A nanobody against a colicin E3-like ribonuclease domain

The starting design was a 117-residue nanobody, modelled against a mostly loop-built surface of a colicin E3-like ribonuclease domain-containing protein from Clostridia. All structures and binding outcomes here were computed, and none was measured.

Target sequence: MRLKIRRNKHLIPYSPPSFLEDCFILSKRIEGKKTWKSRDGKRLYQWDSQHGDVEIYSAKNGVHLGSADKITGRTIKPAVKGRKLSDV

Starting nanobody: QVQLQESGGGLVEAGGSLRLSCLGSGLTVSTANMGWFRQAPGKEREFVASISRRDGSTNYADSVKGRFTISRDNAKNTVYLQMSSLKPEDTAVYYCAGSPINRPEVWGQGTQVTVSS

Predicted complex (target, then binder):
């Protein structure tokens, strides 16, 4: 029997300060989650409560572009292949 | 009731100028992230310009940078889009949008801008 990696049971709620404070908040939830739109309209953001960072998606097609630092908005993790938001 | 009302659209010759206005009602424009978007017939709505609630910093689409200026007048609760060096490809319905702190975006009804060659 293989050892399983333990899942983190602790969730990190979103809280300011954040670069998200300069973003638009969409009137609809996407995949059940609050969603922000970048000032230039090219990116969507969602909070990652497991890791305490911000998932980045293309506003055009929903493709995952990586994860951003909550404070600065700089990309700190690469895109995950195949990860995508539907209904963008 | 929160509303945004655009005005100032119209017909203008290429190379001309036009100023759009966005009046806030029930929404204080200085405490919201404000922006202009546009939609040409048969195309998706696209970003034009934004102004930040936090520090008043602005951002522009590449296609309008250097020609358009977003500004706001807090006393009149109004956001402006000054458009200069207009081109036929700027023809669109222009929409104002605002996202107050921790509140979803609100959209205006749009104002038509038509640039003749």
């Amino acid at each position: 029997m293989r050892l399983k990696i333990r899942r983190n049971k602790h969730l990190i709620p979103y809280s300011p300060p954040s670069f998200l404070e300069d973003c638009f908040i969409l009137s609809k939830r996407i995949e059940g989650k609050k969603t922000w739109k970048s000032r230039d309209g090219k990116r969507l953001y969602q909070w990652d409560s497991q890791h305490g960072d911000v998932e980045i998606y293309s506003a055009k097609n929903g493709v995952h572009l990586g994860s951003a630092d909550k404070i600065t908005g700089r990309t700190i993790k690469p895109a995950v292949k195949g990860r995508k938001l539907s209904d963008v | 009731q929160v509303q945004l009302q655009e005005s100032g659209g119209g017909l203008v010759e290429a190379g001309g100028s036009l100023r759009l206005s966005c009046l806030g009602s029930g929404l204080t424009v200085s405490t919201a992230n404000m922006g202009w978007f546009r939609q040409a017939p048969g195309k998706e709505r696209e970003f034009v310009a934004s102004i930040s609630r936090r520090d008043g910093s602005t951002n522009y689409a590449d296609s309008v940078k250097g020609r358009f200026t977003i500004s706001r007048d807090n006393a009149k609760n109004t956001v402006y889009l000054q458009m200069s060096s207009l081109k036929p490809e700027d023809t669109a319905v222009y929409y104002c949008a605002g996202s107050p702190i921790n509140r979803p975006e609100v959209w205006g009804q749009g104002t038509q801008v038509t640039v003749s060659s």

Numbering runs sequentially along each chain, not by an antibody scheme. In the first binding loop, CDR1, Asn33 hydrogen-bonded to the backbone of target Glu21 and Cys23. CDR2 met target Glu21, Asp22, Arg39 and Asp40, while framework Phe47 rested against target Arg39 through Gly41. CDR3 lay along target Phe24 through Ser27. Each variant was compared with its parent sequence, the best design up to that point.

The Ile101 to Pro variant's predicted grip on the target was tighter than before, and it became the parent sequence. Neither residue made a steady target contact from this CDR3 position, so contacts did not explain the gain. Proline restricts backbone rotation and may have steadied the loop.

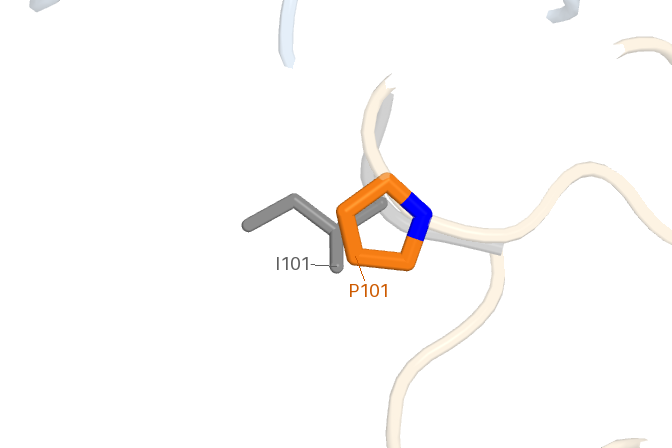
Ile101 to Pro, with the old side chain gray and the new one orange; target residues, blue in close-ups, are too distant to appear here. Each close-up shows one of several predicted models, with close polar atoms joined by dashes; the text follows the consensus of the predictions, so the two can differ.

The Ser52 to Gly variant was a keeper, predicted to bind far better. In CDR2, serine had hydrogen-bonded to target Asp22, whereas glycine only grazed target Arg39. However, binder Asn33 gained contact with Arg39, and binder Asn59 regained contact with target Asp40. Removing the side chain may have let these neighbours settle closer.

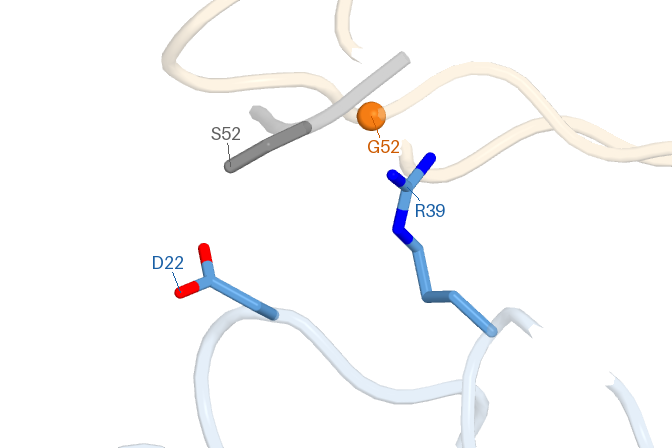
Ser52 to Gly, with target Asp22 and Arg39.

With Ser99 to Arg, predicted binding worsened greatly. This CDR3 serine had sat against target Phe24 and hydrogen-bonded to the backbone of Ile25. The variant could not be placed reliably on the target, perhaps because the long arginine had no room.

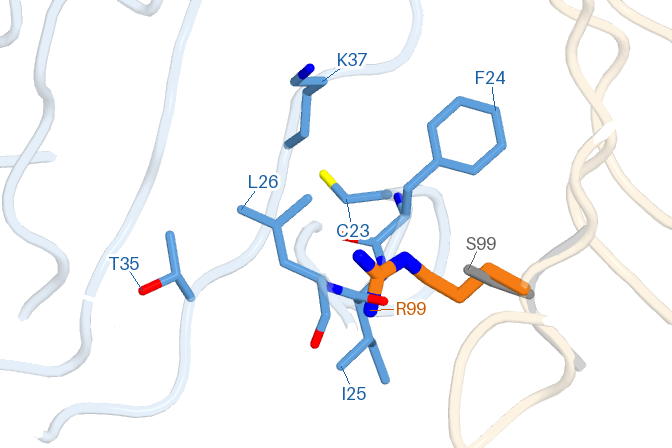
Ser99 to Arg, overlaid on the parent's pose, with target Cys23 through Leu26, Thr35 and Lys37.

On this prediction, Glu105 to Gln would make binding far weaker. The CDR3 residue kept its backbone-to-backbone hydrogen bond with target Ile25 but traded contact with Leu26 and Ser27 for Phe24. Glutamine is about the size of glutamate, so the lost charge may have mattered.

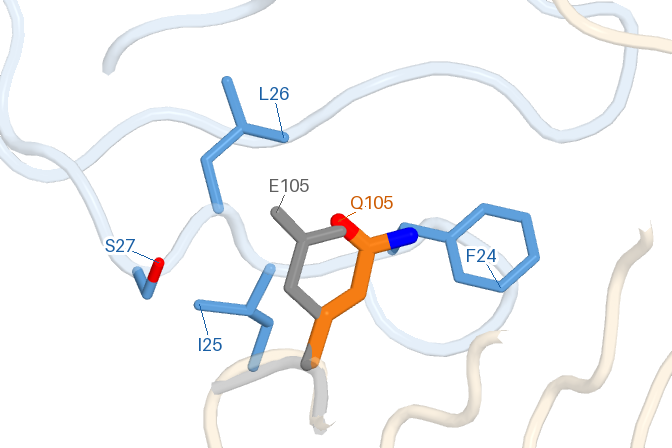
Glu105 to Gln, with target Phe24 through Ser27.

The Pro104 to His variant's modelled grip was about as tight as before, and proline stayed. Both residues lay against target Ile25 and Ser27, suggesting that this CDR3 site could accommodate a different ring without profiting from it.

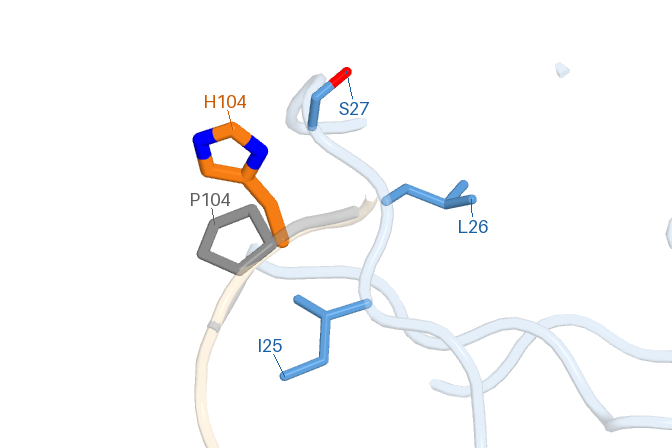
Pro104 to His, with target Ile25, Leu26 and Ser27.

The Asn33 to Phe variant was dropped, with far worse predicted binding. The ring still touched target Asp22, Phe24 and Arg39, but could not replace the amide's hydrogen bonds to the Glu21 and Cys23 backbone. Binder Phe47 and Ser50 also lost contacts, and binder Asp55 came near the like-charged target Asp22. Extra hydrophobic surface apparently could not make up for these changes.

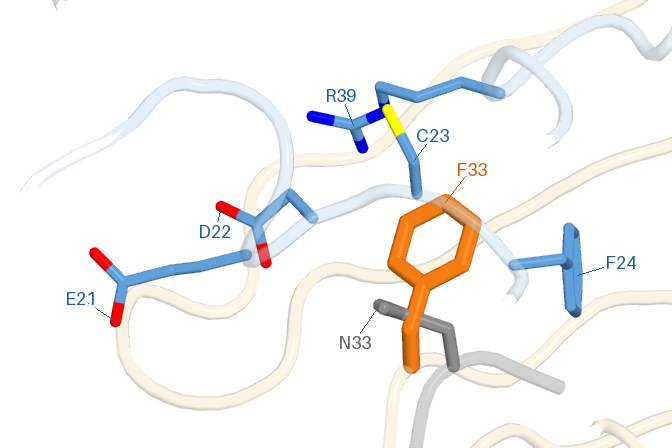
Asn33 to Phe, with target Glu21 through Phe24 and Arg39.

With Pro104 to Ser, computed binding roughly held, and the parent sequence was unchanged. Serine only brushed target Ile25, Leu26 and Ser27. Taken with the histidine result, this suggested that proline's closer contact contributed little.

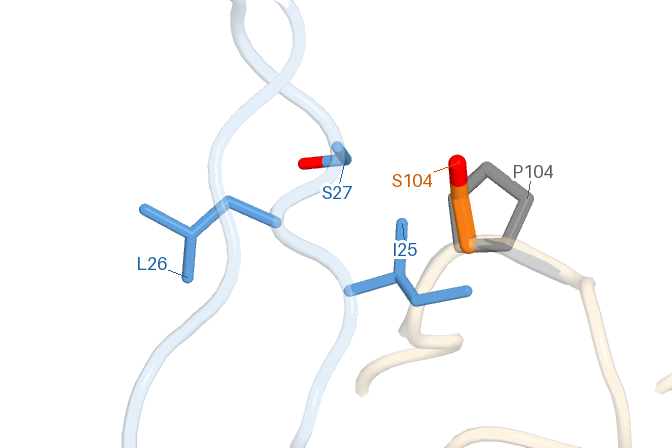
Pro104 to Ser, with target Ile25, Leu26 and Ser27.

Ser99 to Trp was predicted to make binding far weaker. Where serine had fitted against target Phe24 and the Ile25 backbone, tryptophan left no dependable binding arrangement. A bulky neutral residue had fared like arginine, so charge alone was an unlikely cause.

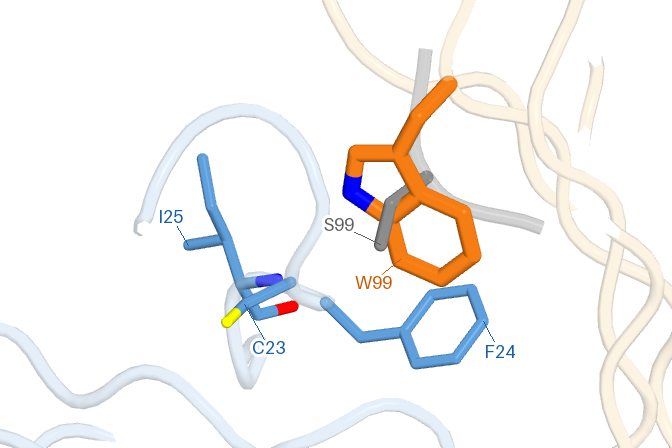
Ser99 to Trp, with target Cys23, Phe24 and Ile25.

The Ser57 to Trp variant's predicted grip was far looser. This CDR2 serine had hydrogen-bonded with target Arg39, which tryptophan scarcely reached. Binder Asp55 gained a salt bridge to Arg39, but binder Asn33 lost touch with that arginine, as did binder Ser50 with target Phe24. The large ring probably disrupted a close polar fit.

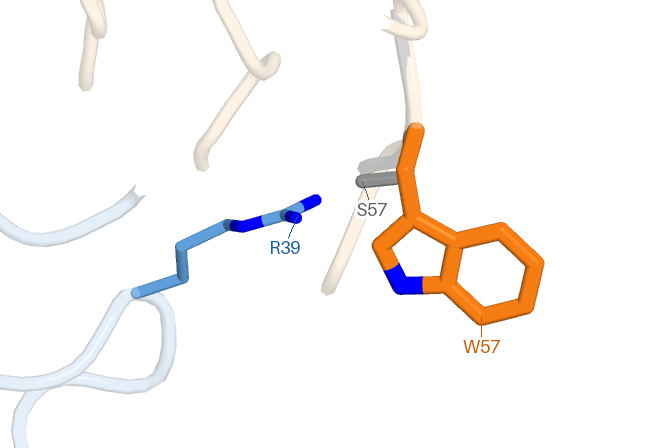
Ser57 to Trp, with target Arg39.

The Ser99 to Val variant was discarded, computed to bind far worse, and had no trustworthy placement. Valine is only modestly larger than serine, but it is branched and lacks a hydroxyl. All three replacements suggested that the space by target Phe24 and Ile25 suited something both small and polar.

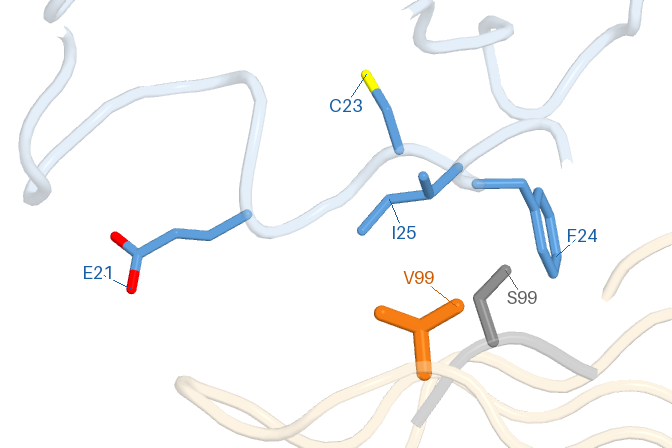
Ser99 to Val, with target Glu21, Cys23, Phe24 and Ile25.

With Gly52 to Tyr, expected binding fell sharply. Glycine had just skimmed target Arg39, and with tyrosine the nanobody's position became uncertain. Crowding was a plausible cause, given that removing even serine's side chain had helped.

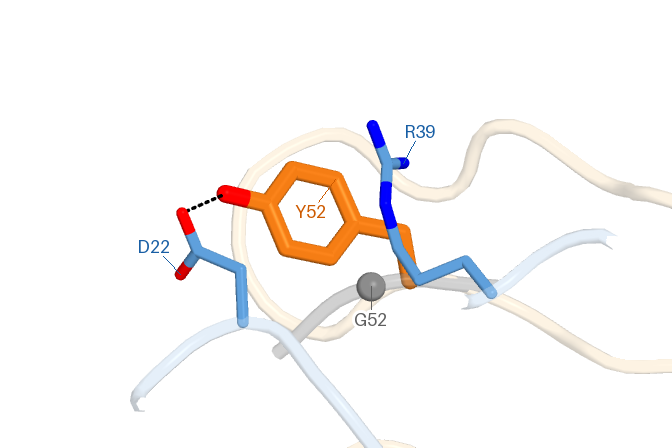
Gly52 to Tyr, with target Asp22 and Arg39.

On this prediction, Arg53 to Trp would make binding stronger, and the edit joined Pro101 and Gly52 in the parent sequence. This CDR2 position kept its hydrogen bond to the target Glu21 backbone and exchanged a salt bridge with Glu21 for a hydrogen bond to Asp22. In CDR3, Pro101 now met target Glu21, while Asn102 hydrogen-bonded to target Tyr14 and leaned on Pro16. The benefit may therefore have come partly through another loop.

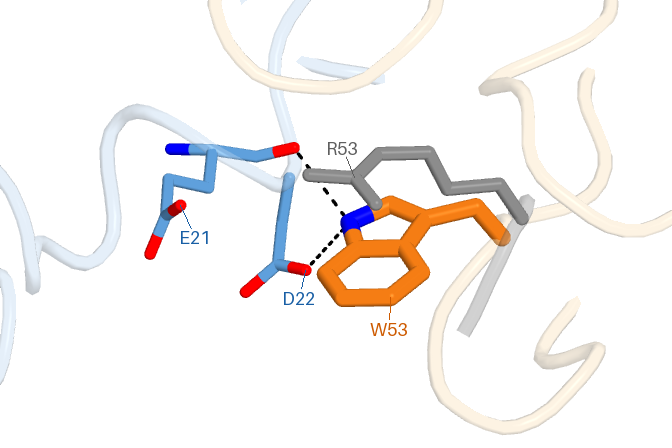
Arg53 to Trp, with target Glu21 and Asp22.

The Glu105 to Phe variant's modelled grip was much looser. In the new parent sequence, glutamate lay along target Ile25 through Ser27 and hydrogen-bonded to the Ser27 backbone. Phenylalanine kept the Ile25 backbone pairing and touched Phe24 and Leu26, but lost the Ser27 bond. Binder Trp53, Asn59 and Asn102 also lost hydrogen bonds, which added contact from Pro104 apparently could not offset.

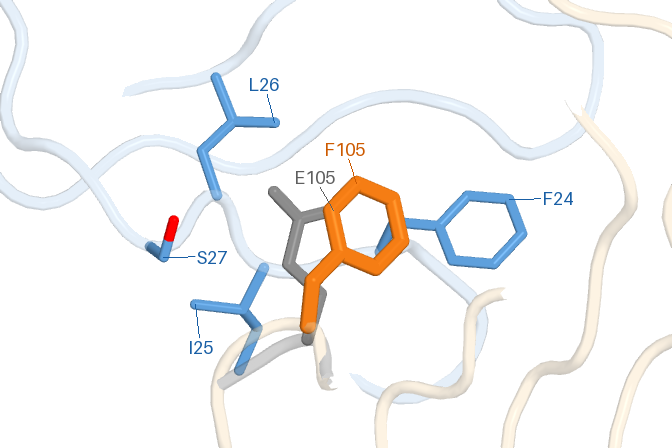
Glu105 to Phe, with target Phe24 through Ser27.

The Asn33 to Asp variant was set aside, predicted to bind far worse, with no reliable position on the target. Aspartate has nearly the shape of asparagine but cannot donate side-chain hydrogen bonds. It probably forfeited the bonds to the target Glu21 and Cys23 backbone while bringing negative charge to an acidic patch.

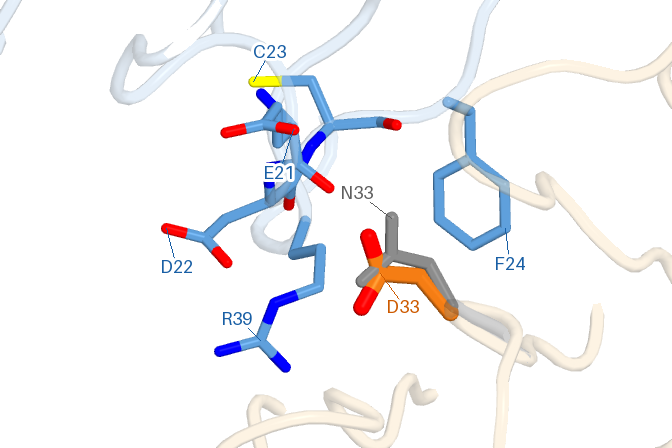
Asn33 to Asp, overlaid on the parent's pose, with target Glu21 through Phe24 and Arg39.

When Glu105 to Gln was tried on the Trp53 parent sequence, predicted binding again worsened greatly. Of this residue's contacts, only the backbone pairing with target Ile25 survived. Binder Pro101 also lost contact with target Glu21, and binder Asn102 lost its bond to target Tyr14. An amide seemed a poor substitute for the carboxylate in either background.

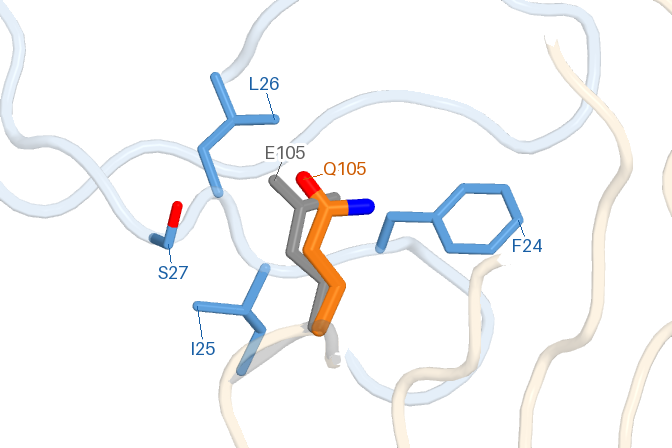
Glu105 to Gln, with target Phe24, Ile25, Leu26 and Ser27.

Glu105 to Asp was expected to make binding far weaker. The shorter acid still bonded to the target Ser27 backbone, but the Ile25 pairing disappeared and the nanobody shifted. Hydrogen bonds from binder Asn59 to target Arg39 and from binder Asn102 to target Tyr14 went too. This position appeared to need glutamate's reach as well as its charge.

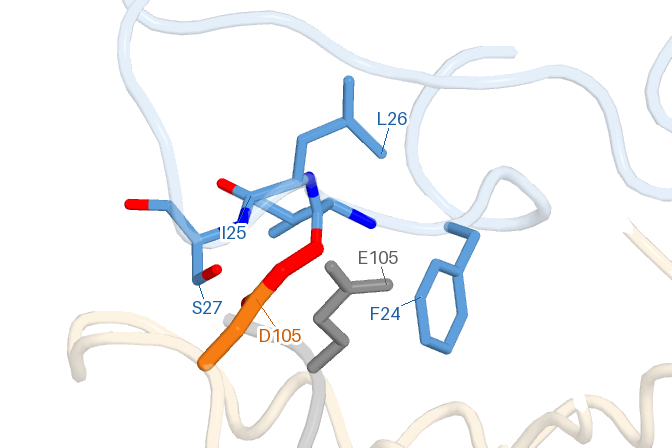
Glu105 to Asp, with target Phe24 through Ser27.

The Gly52 to Lys variant's computed grip was far looser, and no convincing bound arrangement emerged. Although lysine could in principle pair with target Asp22, it added bulk and positive charge where glycine had lightly touched target Arg39. Lack of room would fit the serine and tyrosine results as well.

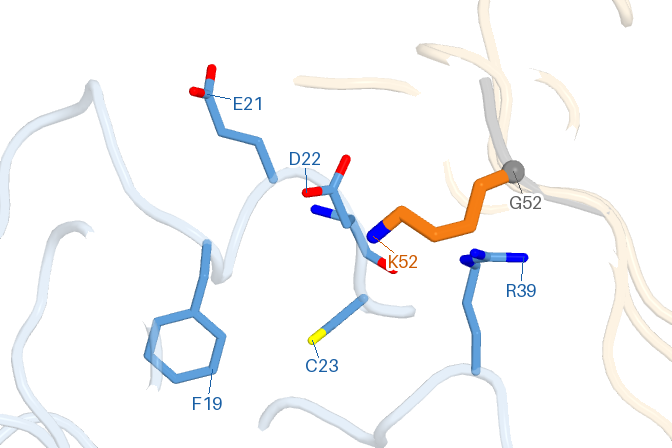
Gly52 to Lys, overlaid on the parent's pose, with target Phe19, Glu21 through Cys23 and Arg39.

The Met34 to Leu variant was dropped, predicted to bind worse. Both residues made only glancing contact with target Phe24 from CDR1, so the contacts left this loss unexplained.

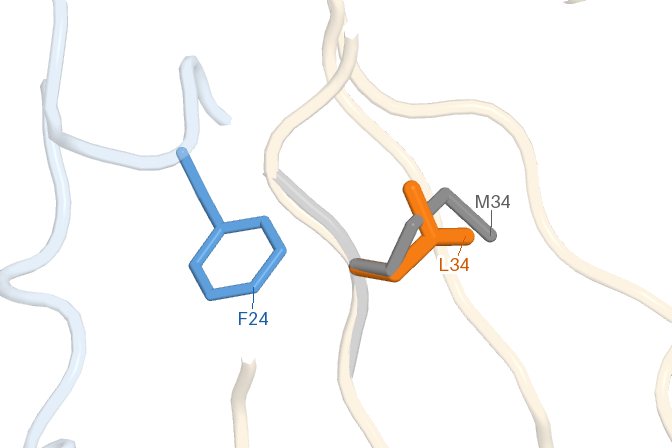
Met34 to Leu, with target Phe24.

With Trp53 to Ala, modelled binding worsened, and tryptophan stayed. Alanine lost the hydrogen bonds to target Glu21 and Asp22 and made no lasting contact. The contacts that binder Pro101 and Asn102 had gained with tryptophan also vanished, supporting the idea that the ring helped seat CDR3.

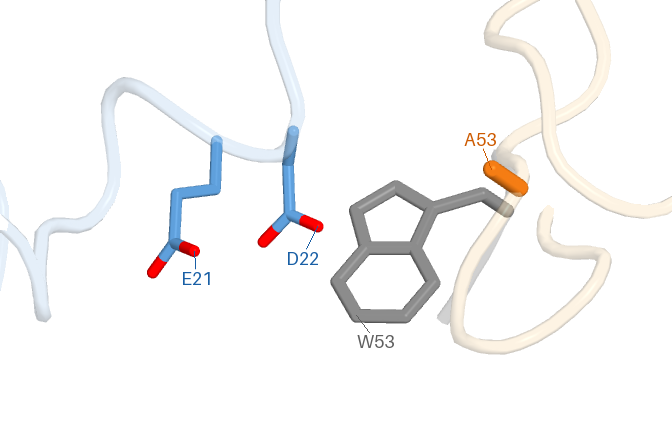
Trp53 to Ala, with target Glu21 and Asp22.

The best design carried Ser52 to Gly, Arg53 to Trp and Ile101 to Pro. It was predicted to bind far better than the starting design, with a confidently modelled interface.

Final nanobody: QVQLQESGGGLVEAGGSLRLSCLGSGLTVSTANMGWFRQAPGKEREFVASIGWRDGSTNYADSVKGRFTISRDNAKNTVYLQMSSLKPEDTAVYYCAGSPPNRPEVWGQGTQVTVSS

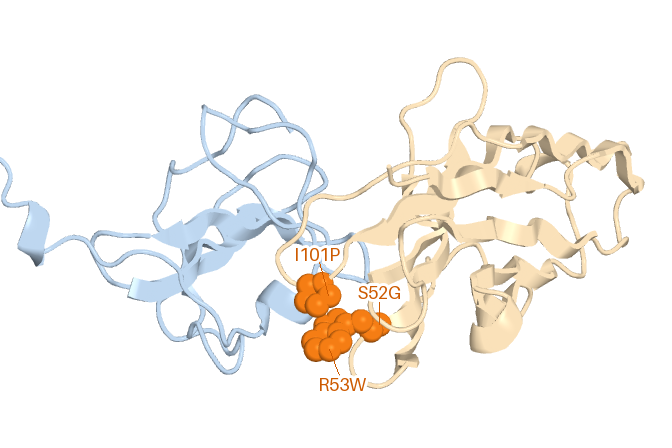
The whole final complex, with the target pale blue, the binder pale orange and side chains that differ from the start as orange spheres.

Overall, the predictions favored a binder that hydrogen-bonded to the target's backbone from Glu21 to Ser27 while enclosing its Phe24 and Arg39. On the binder, that meant an amide at Asn33, small hydroxyl side chains at Ser57 and Ser99, and the length and charge of Glu105. Binder Phe37, Phe47, Ser50, Asn59 and Asn102 added contacts, and Arg54 formed salt bridges with target Glu21 and Asp22, though none of these was varied.

The predictions also preferred no side chain at binder position 52, tryptophan at 53, proline at 101 and methionine over leucine at 34, while 104 tolerated both replacements. They argued against added bulk at 52, 57 or 99, hydrophobic rings at 33 or 105, and even conservative swaps at those two positions that changed a hydrogen-bond donor, a charge or a side chain's reach.